User: What chemical problem does this site on CyaY, an iron-sulfur cluster assembly protein from a Betaproteobacteria bacterium, pose for an antibody Fv?

The target sequence: MTETEFLDRAATVWDAIERKVDAWSRNDDTEVESGRHGPVLELEFPSGRKLVLNLQTPMQQIWLASPRGAFHFGWREGAWIDTRSGLDFWKVFLEQASLEAGQRLADTD

The starting design: VH: EVQLVESGGDLVKPGGSLKLSCAASGFTFSDYHMSWVRQTPDKRLEWVATIYDEEGYIYYPDTVKGRFTISRDNAKNTLYLQMSSLKSEDTAMYYCTRDDWGSEDWLNLKSYWGQGTSVTVSS VL: NIMMTQSPSSLAVSAGEKVTMNCKSSQSLSYGYFGNNFLAWYQQKPGQSPKLLIYWVSRRASGVPDRFTGSGSGTDFTLTISSVQTEDLAVYYCHQYDNNGRWTFGGGTKLEIK

Folding the sequences together gives this model.
Amino acid sequence: MTETEFLDRAATVWDAIERKVDAWSRNDDTEVESGRHGPVLELEFPSGRKLVLNLQTPMQQIWLASPRGAFHFGWREGAWIDTRSGLDFWKVFLEQASLEAGQRLADTD
Amino acid sequence: EVQLVESGGDLVKPGGSLKLSCAASGFTFSDYHMSWVRQTPDKRLEWVATIYDEEGYIYYPDTVKGRFTISRDNAKNTLYLQMSSLKSEDTAMYYCTRDDWGSEDWLNLKSYWGQGTSVTVSS
Amino acid sequence: NIMMTQSPSSLAVSAGEKVTMNCKSSQSLSYGYFGNNFLAWYQQKPGQSPKLLIYWVSRRASGVPDRFTGSGSGTDFTLTISSVQTEDLAVYYCHQYDNNGRWTFGGGTKLEIK
Repeated sequence: MTETEFLDRAATVWDAIERKVDAWSRNDDTEVESGRHGPVLELEFPSGRKLVLNLQTPMQQIWLASPRGAFHFGWREGAWIDTRSGLDFWKVFLEQASLEAGQRLADTD
Repeated sequence: EVQLVESGGDLVKPGGSLKLSCAASGFTFSDYHMSWVRQTPDKRLEWVATIYDEEGYIYYPDTVKGRFTISRDNAKNTLYLQMSSLKSEDTAMYYCTRDDWGSEDWLNLKSYWGQGTSVTVSS
Repeated sequence: NIMMTQSPSSLAVSAGEKVTMNCKSSQSLSYGYFGNNFLAWYQQKPGQSPKLLIYWVSRRASGVPDRFTGSGSGTDFTLTISSVQTEDLAVYYCHQYDNNGRWTFGGGTKLEIK
């Protein structure tokens, strides 16, 4: 995968996350604040706890940090897959976000 | 509490070899990217090598590629730099640094550099 | 190859004065969609190793006083010390981390206190 392809795919993920956050604020009464510092995307939940996403461009990975641990996703066969667990990014992300929100968050676009 | 201690710096002749070590403590060593950065006598800082996690992502600038090898032993919490074909331009203070970019807490980055080990390449 | 150029190479000021230092990259550090530059500032006091002050252009590292402010975009970046203290005597380096994992440092700005 070229660097340009990696960045384009990562941008798609960032866009999808921000759309989900907006939907959660409107439809699930979960006020999540998002902020960016370069490639770092910070999500702050009402508890004050955070999910943080970052790029590791030299490794072509998306990294997610939560209060429970870190996850490292590589592009494999059309999906972002955690290098340790083999779990899909969206499954991990929604689980971690639901845990921080104290409720099951919808997988909406 | 985080400590990085470099060792192995010496006076060597051009064409010689030297191995530097960096002993790490106060953190889970295997969770971090590690780098060598050198400071030349004119006080310029130059990146020398990076080893990303245990998956073996390793990067060098062209100035040392093929001559220097970075490695790590996570069981001993130790970073290494094997230098060969040394030149007078390699004369510098060599710093071991922890790169918090790869940590889970990169919104609260801190600087962790050792005190350096001195390498002099002279006839 | 991205080159980083700092100016001035040195300056001397009295305690309490405002100081601004510049760092210029040979290429834009803005990378499209993600927009922001990975740019940092380091402080090296006499006899010490470098210490991170600012990263992501403007975010202060933990424990760095509010008098230190980073700003800039594209090719032009600044470090400002709003009211210089005697302990700020140091050489200041800008640093960038490019998309290929390469690190580049500026030549440094030496700050002296009169």

Reply: Its helices and strands mix greasy side chains with charged ones, so a binder must cover nonpolar surface without stranding polar groups. All structures and binding effects here are computed, not measured. Numbering is sequential along each chain. Binder residues are called heavy or light; the rest are the target's.

User: With the starting design as the reference, what do heavy Y52V and light F34V do together?

Reply: Heavy Y52 rests against P58 and M59, while light F34 nestles among L7, A10, A11, W14, P39 and L55. Predicted affinity is far lower, and no reliable pose emerges. Valine probably cannot span what a ring covers, though this step cannot divide the blame.

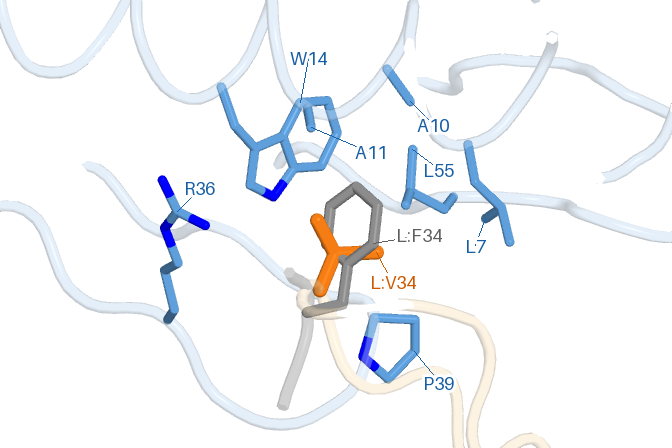
Light F34V beside target L7, W14, P39 and L55, with the old side chain gray, the new one orange and target residues blue. The close-ups each come from a single predicted structure, whose polar contacts are dashed; the description keeps to bonds found in a majority of the models.

User: What about heavy G102S?

Reply: The glycine grazes Q56 and W63. The variant is less likely to bind, by the model, and its placement is uncertain. The loop may need glycine's flexibility or small size.

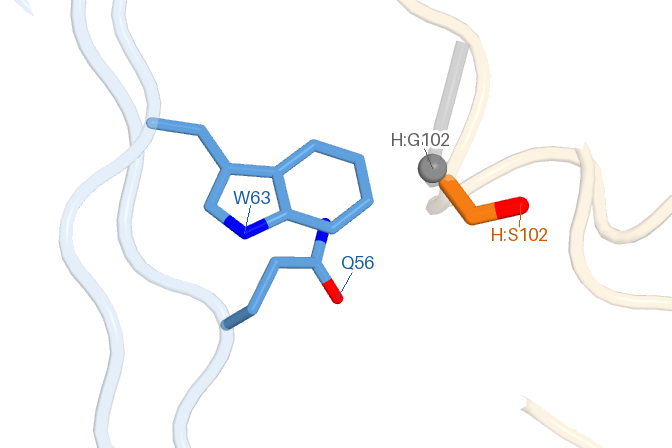
Heavy G102S near target Q56 and W63.

User: And heavy D53G?

Reply: The aspartate only brushes M59. Predicted affinity is lower, with no dependable pose. So faint a contact hardly explains that; perhaps glycine loosens the loop.

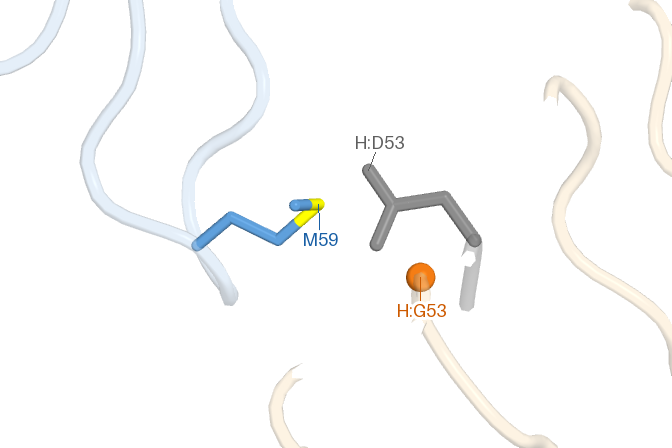
Heavy D53G near target M59.

User: How does heavy E55H fare with light Y33M?

Reply: Heavy E55 skims M59. Light Y33 lies against A11, W14, D15 and R36, hydrogen bonding to the last two. By the model, this pair is far less likely to bind, and no clear arrangement appears. Methionine's lack of a ring and hydroxyl is a plausible cause, but the histidine may contribute.

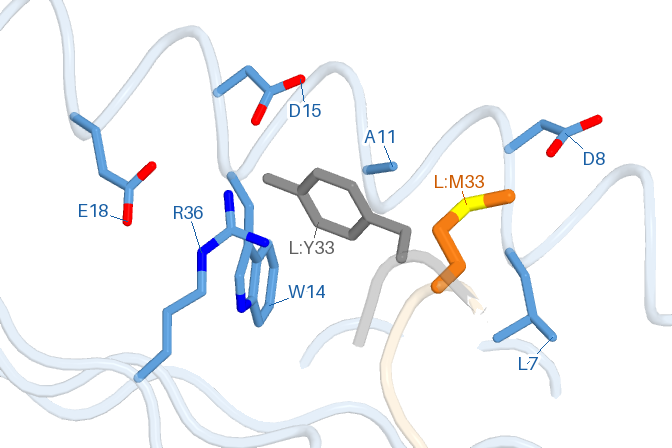
Light Y33M among target A11, W14, D15 and R36.

User: What happens with heavy W106H?

Reply: The tryptophan covers V40, V52, L53, N54 and W63. Predicted affinity comes out lower, and the pose is unresolved. Histidine may be too polar for this largely greasy patch.

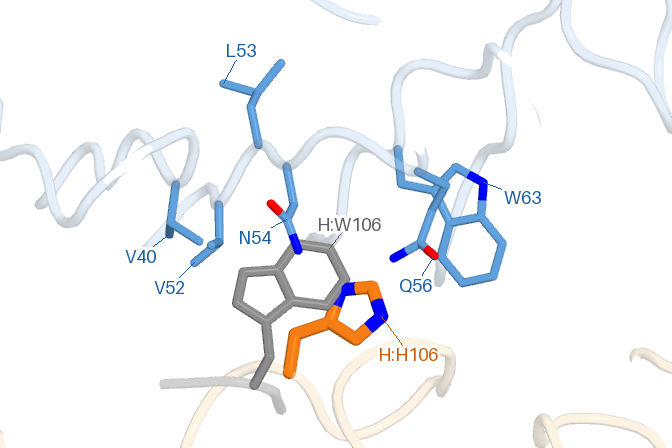
Heavy W106H, laid onto the earlier design's pose, with target V40, V52, N54 and W63.

User: And its neighbor, with heavy L107A?

Reply: The leucine meets E42 and V52. Binding is less likely, by the model, with no trustworthy placement. Alanine is probably too short to cover V52.

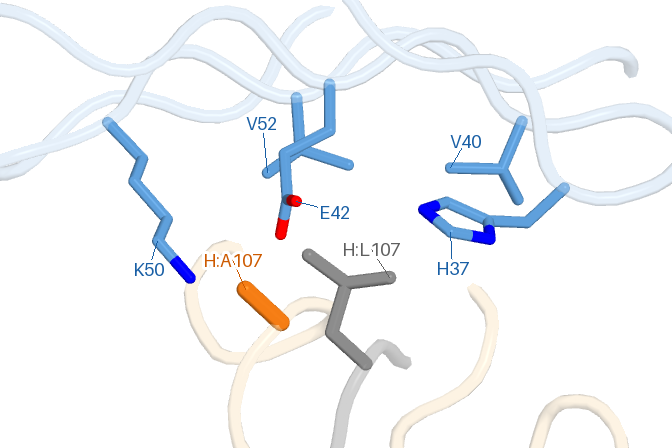
Heavy L107A near target E42 and V52.

User: What does light F34M do alone?

Reply: It replaces the ring seated between L7, A10, A11, W14, P39 and L55. Predicted affinity is far lower, and the complex has no convincing geometry. Methionine is greasy too, so this pocket seems to need a flat, rigid shape, which valine also lacks.

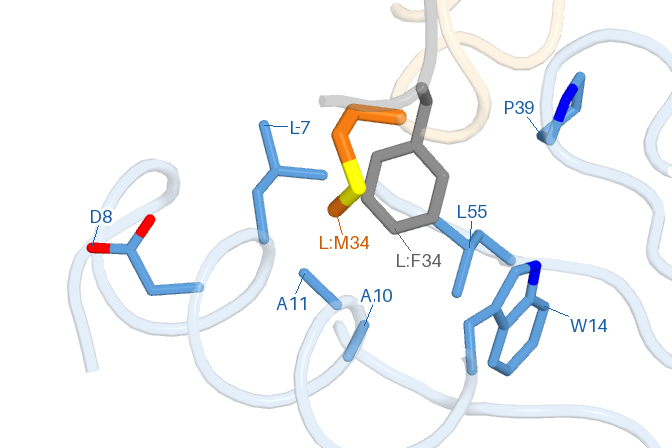
Light F34M among target L7, A11, W14, P39 and L55.

User: How about heavy Y59V with light N100Y?

Reply: Heavy Y59 touches P58 and hydrogen bonds to its backbone; light N100 just reaches E3. This design is more likely to bind, by the model, and becomes the reference.

Heavy V59 has no lasting target contact, but light Y100 hydrogen bonds to E3 and leans against E3, T57 and P58. Elsewhere, heavy H33 gains a hydrogen bond to Q56, and heavy E104 a salt bridge with R84. Heavy L107 trades E42 for S66, and heavy Y57 leaves M59. The new tyrosine may take over covering P58, though neither replacement is isolated.

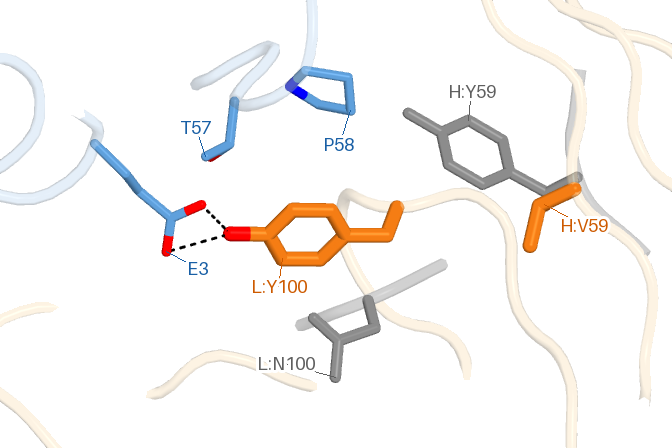
Light N100Y and heavy Y59V near target E3, T57 and P58, with the old binder laid onto the new pose.

User: What comes of heavy L107R with light Y33I?

Reply: Heavy L107 now contacts K50, V52 and S66. Light Y33 has its earlier contacts plus a hydrogen bond to the A11 backbone. Predicted affinity is far lower, without a credible pose. Arginine could repel K50, and isoleucine cannot supply tyrosine's side-chain hydrogen bonds; either might be responsible.

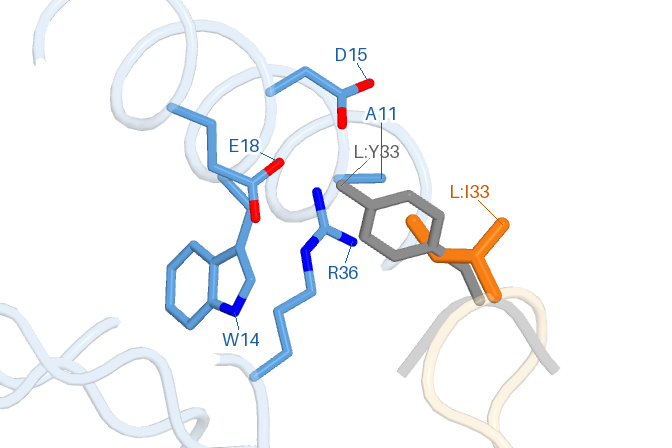
Light Y33I among target A11, W14, D15 and R36.

User: And heavy Y52F?

Reply: The tyrosine sits against P58 and M59. Predicted affinity is higher, so the replacement joins the reference. Phenylalanine keeps both contacts, which leaves the gain unexplained by contacts alone. It may spare the cost of burying a hydroxyl while retaining the ring that valine lacks.

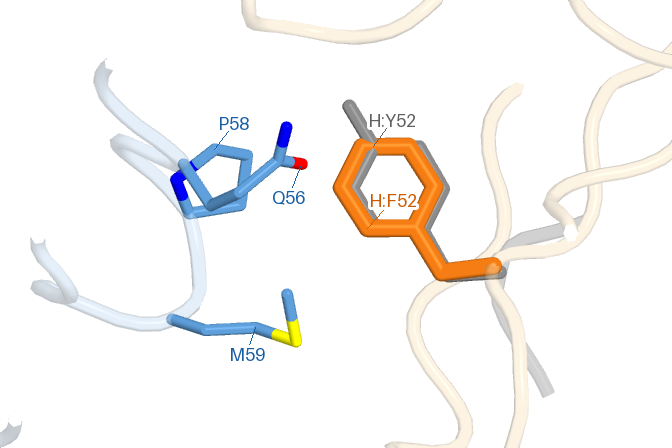
Heavy Y52F beside target P58 and M59.

User: What about light Y33R with light N99D?

Reply: Light Y33 touches W14 and hydrogen bonds to A11, D15 and R36. Light N99 grazes P39, N54, L55, T57 and P58. The pair is less likely to bind, by the model. Arginine retains contact with A11 and makes a backbone hydrogen bond to R36, but loses W14 and D15. Light D99 touches and hydrogen bonds to T57, which probably cannot offset those losses, although the two effects are entangled.

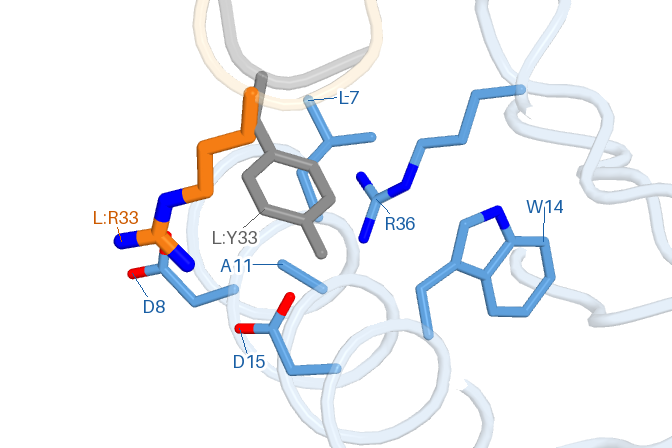
Light Y33R among target A11, W14, D15 and R36.

User: How do heavy D53I and heavy W106L fare?

Reply: Heavy D53 brushes M59 and W63, while heavy W106 now lies against V52 and A65. Predicted affinity is higher, and both replacements enter the reference.

Heavy I53 settles against M59 and W63, heavy L106 meets V52 and N54, and light Y33 adds a backbone hydrogen bond to R36. Isoleucine plausibly offers nonpolar surface that neither aspartate nor glycine can, and leucine stays greasy where histidine is polar. Neither can be credited alone.

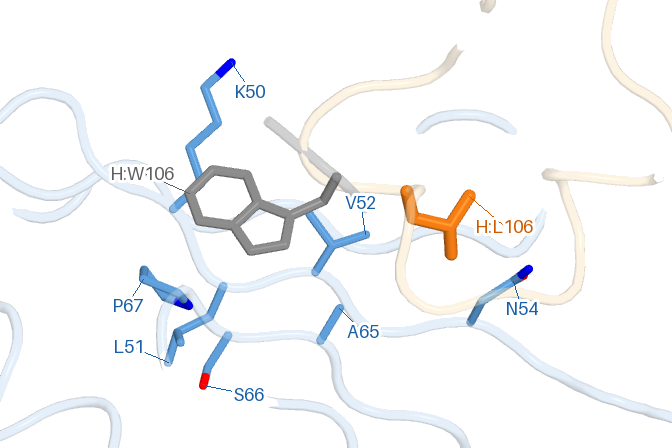
Heavy W106L near target V52, N54 and A65.

User: What does light G35T do?

Reply: The glycine lies at the fringe of G38. The model makes this variant less likely to bind. Threonine skims G38 and P39, and heavy E104 gains H72, but light Y33 loses W14. A branched side chain may distort the loop and displace that tyrosine.

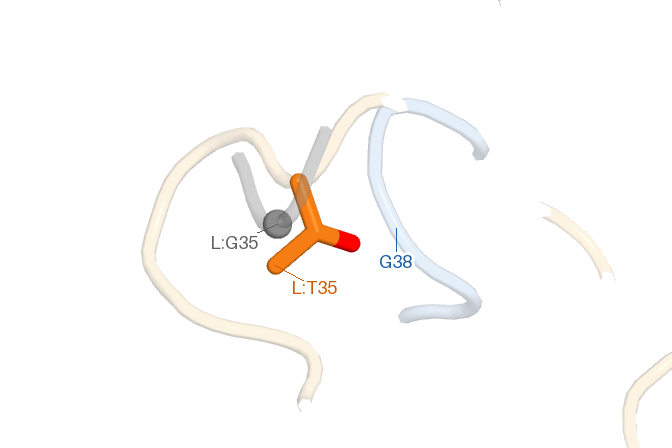
Light G35T near target G38.

User: And heavy S103P with light N99A?

Reply: Heavy S103 glances off W63, and light N99 rests on P39. Predicted affinity is far lower. Proline contacts W63 and A70, light A99 makes a backbone hydrogen bond to T57, and heavy H33 rests against Q56. However, heavy E104 loses A70, and heavy L107 loses A65 and S66. Proline may bend the heavy loop unfavorably, though the alanine could also matter.

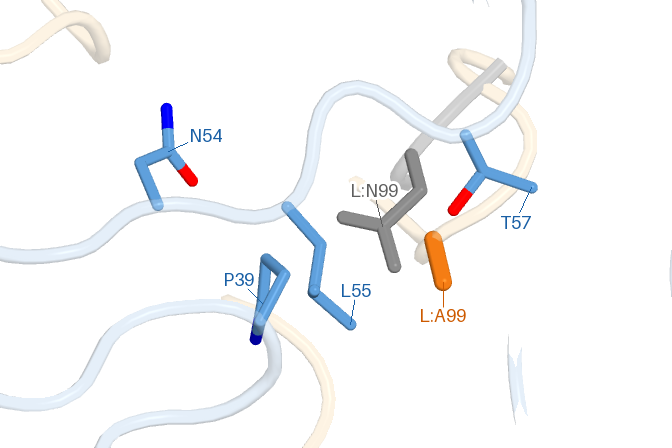
Light N99A near target P39 and T57.

User: Which design is best overall?

Reply: The one carrying heavy Y52F, D53I, Y59V and W106L with light N100Y. Its predicted affinity is far higher than the starting design's, and its interface is modelled with confidence.

The final design: VH: EVQLVESGGDLVKPGGSLKLSCAASGFTFSDYHMSWVRQTPDKRLEWVATIFIEEGYIVYPDTVKGRFTISRDNAKNTLYLQMSSLKSEDTAMYYCTRDDWGSEDLLNLKSYWGQGTSVTVSS VL: NIMMTQSPSSLAVSAGEKVTMNCKSSQSLSYGYFGNNFLAWYQQKPGQSPKLLIYWVSRRASGVPDRFTGSGSGTDFTLTISSVQTEDLAVYYCHQYDNYGRWTFGGGTKLEIK

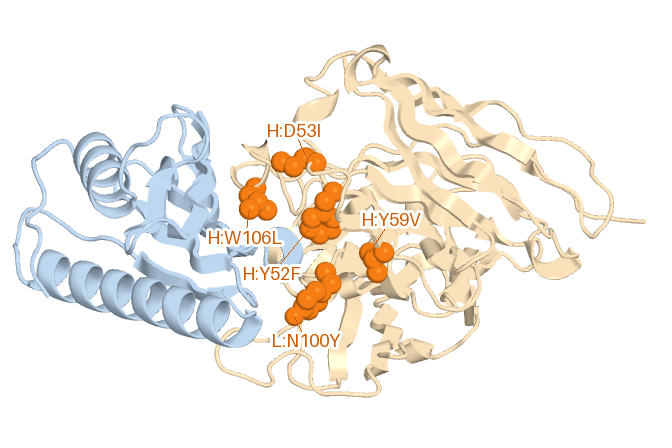
The whole final complex, with the target pale blue, the binder pale orange and side chains that differ from the start as orange spheres.

User: What does this target want from a binder?

Reply: The predictions favor phenylalanine at light 34, in the pocket around L7, W14 and L55. They also favor tyrosine at light 33, bonding to D15 and R36, although its replacements all come in pairs. Nonpolar side chains suit the greasy patches: heavy F52 and I53 around M59, and heavy L106 and L107 over V52. Light Y100 links E3 to P58. Polar partners complete the modelled interface, with heavy H33 bonding to Q56, heavy D31 and E104 pairing with R84, and light R59 pairing with E42, albeit near the like-charged K50.

The predictions argue against removing the rings at light 33 and 34, adding side chains at heavy G102 or light G35, and placing glycine at heavy 53, histidine at heavy 106 or alanine at heavy 107. Arginine at heavy 107 and proline at heavy 103 are suspect too, on paired evidence only.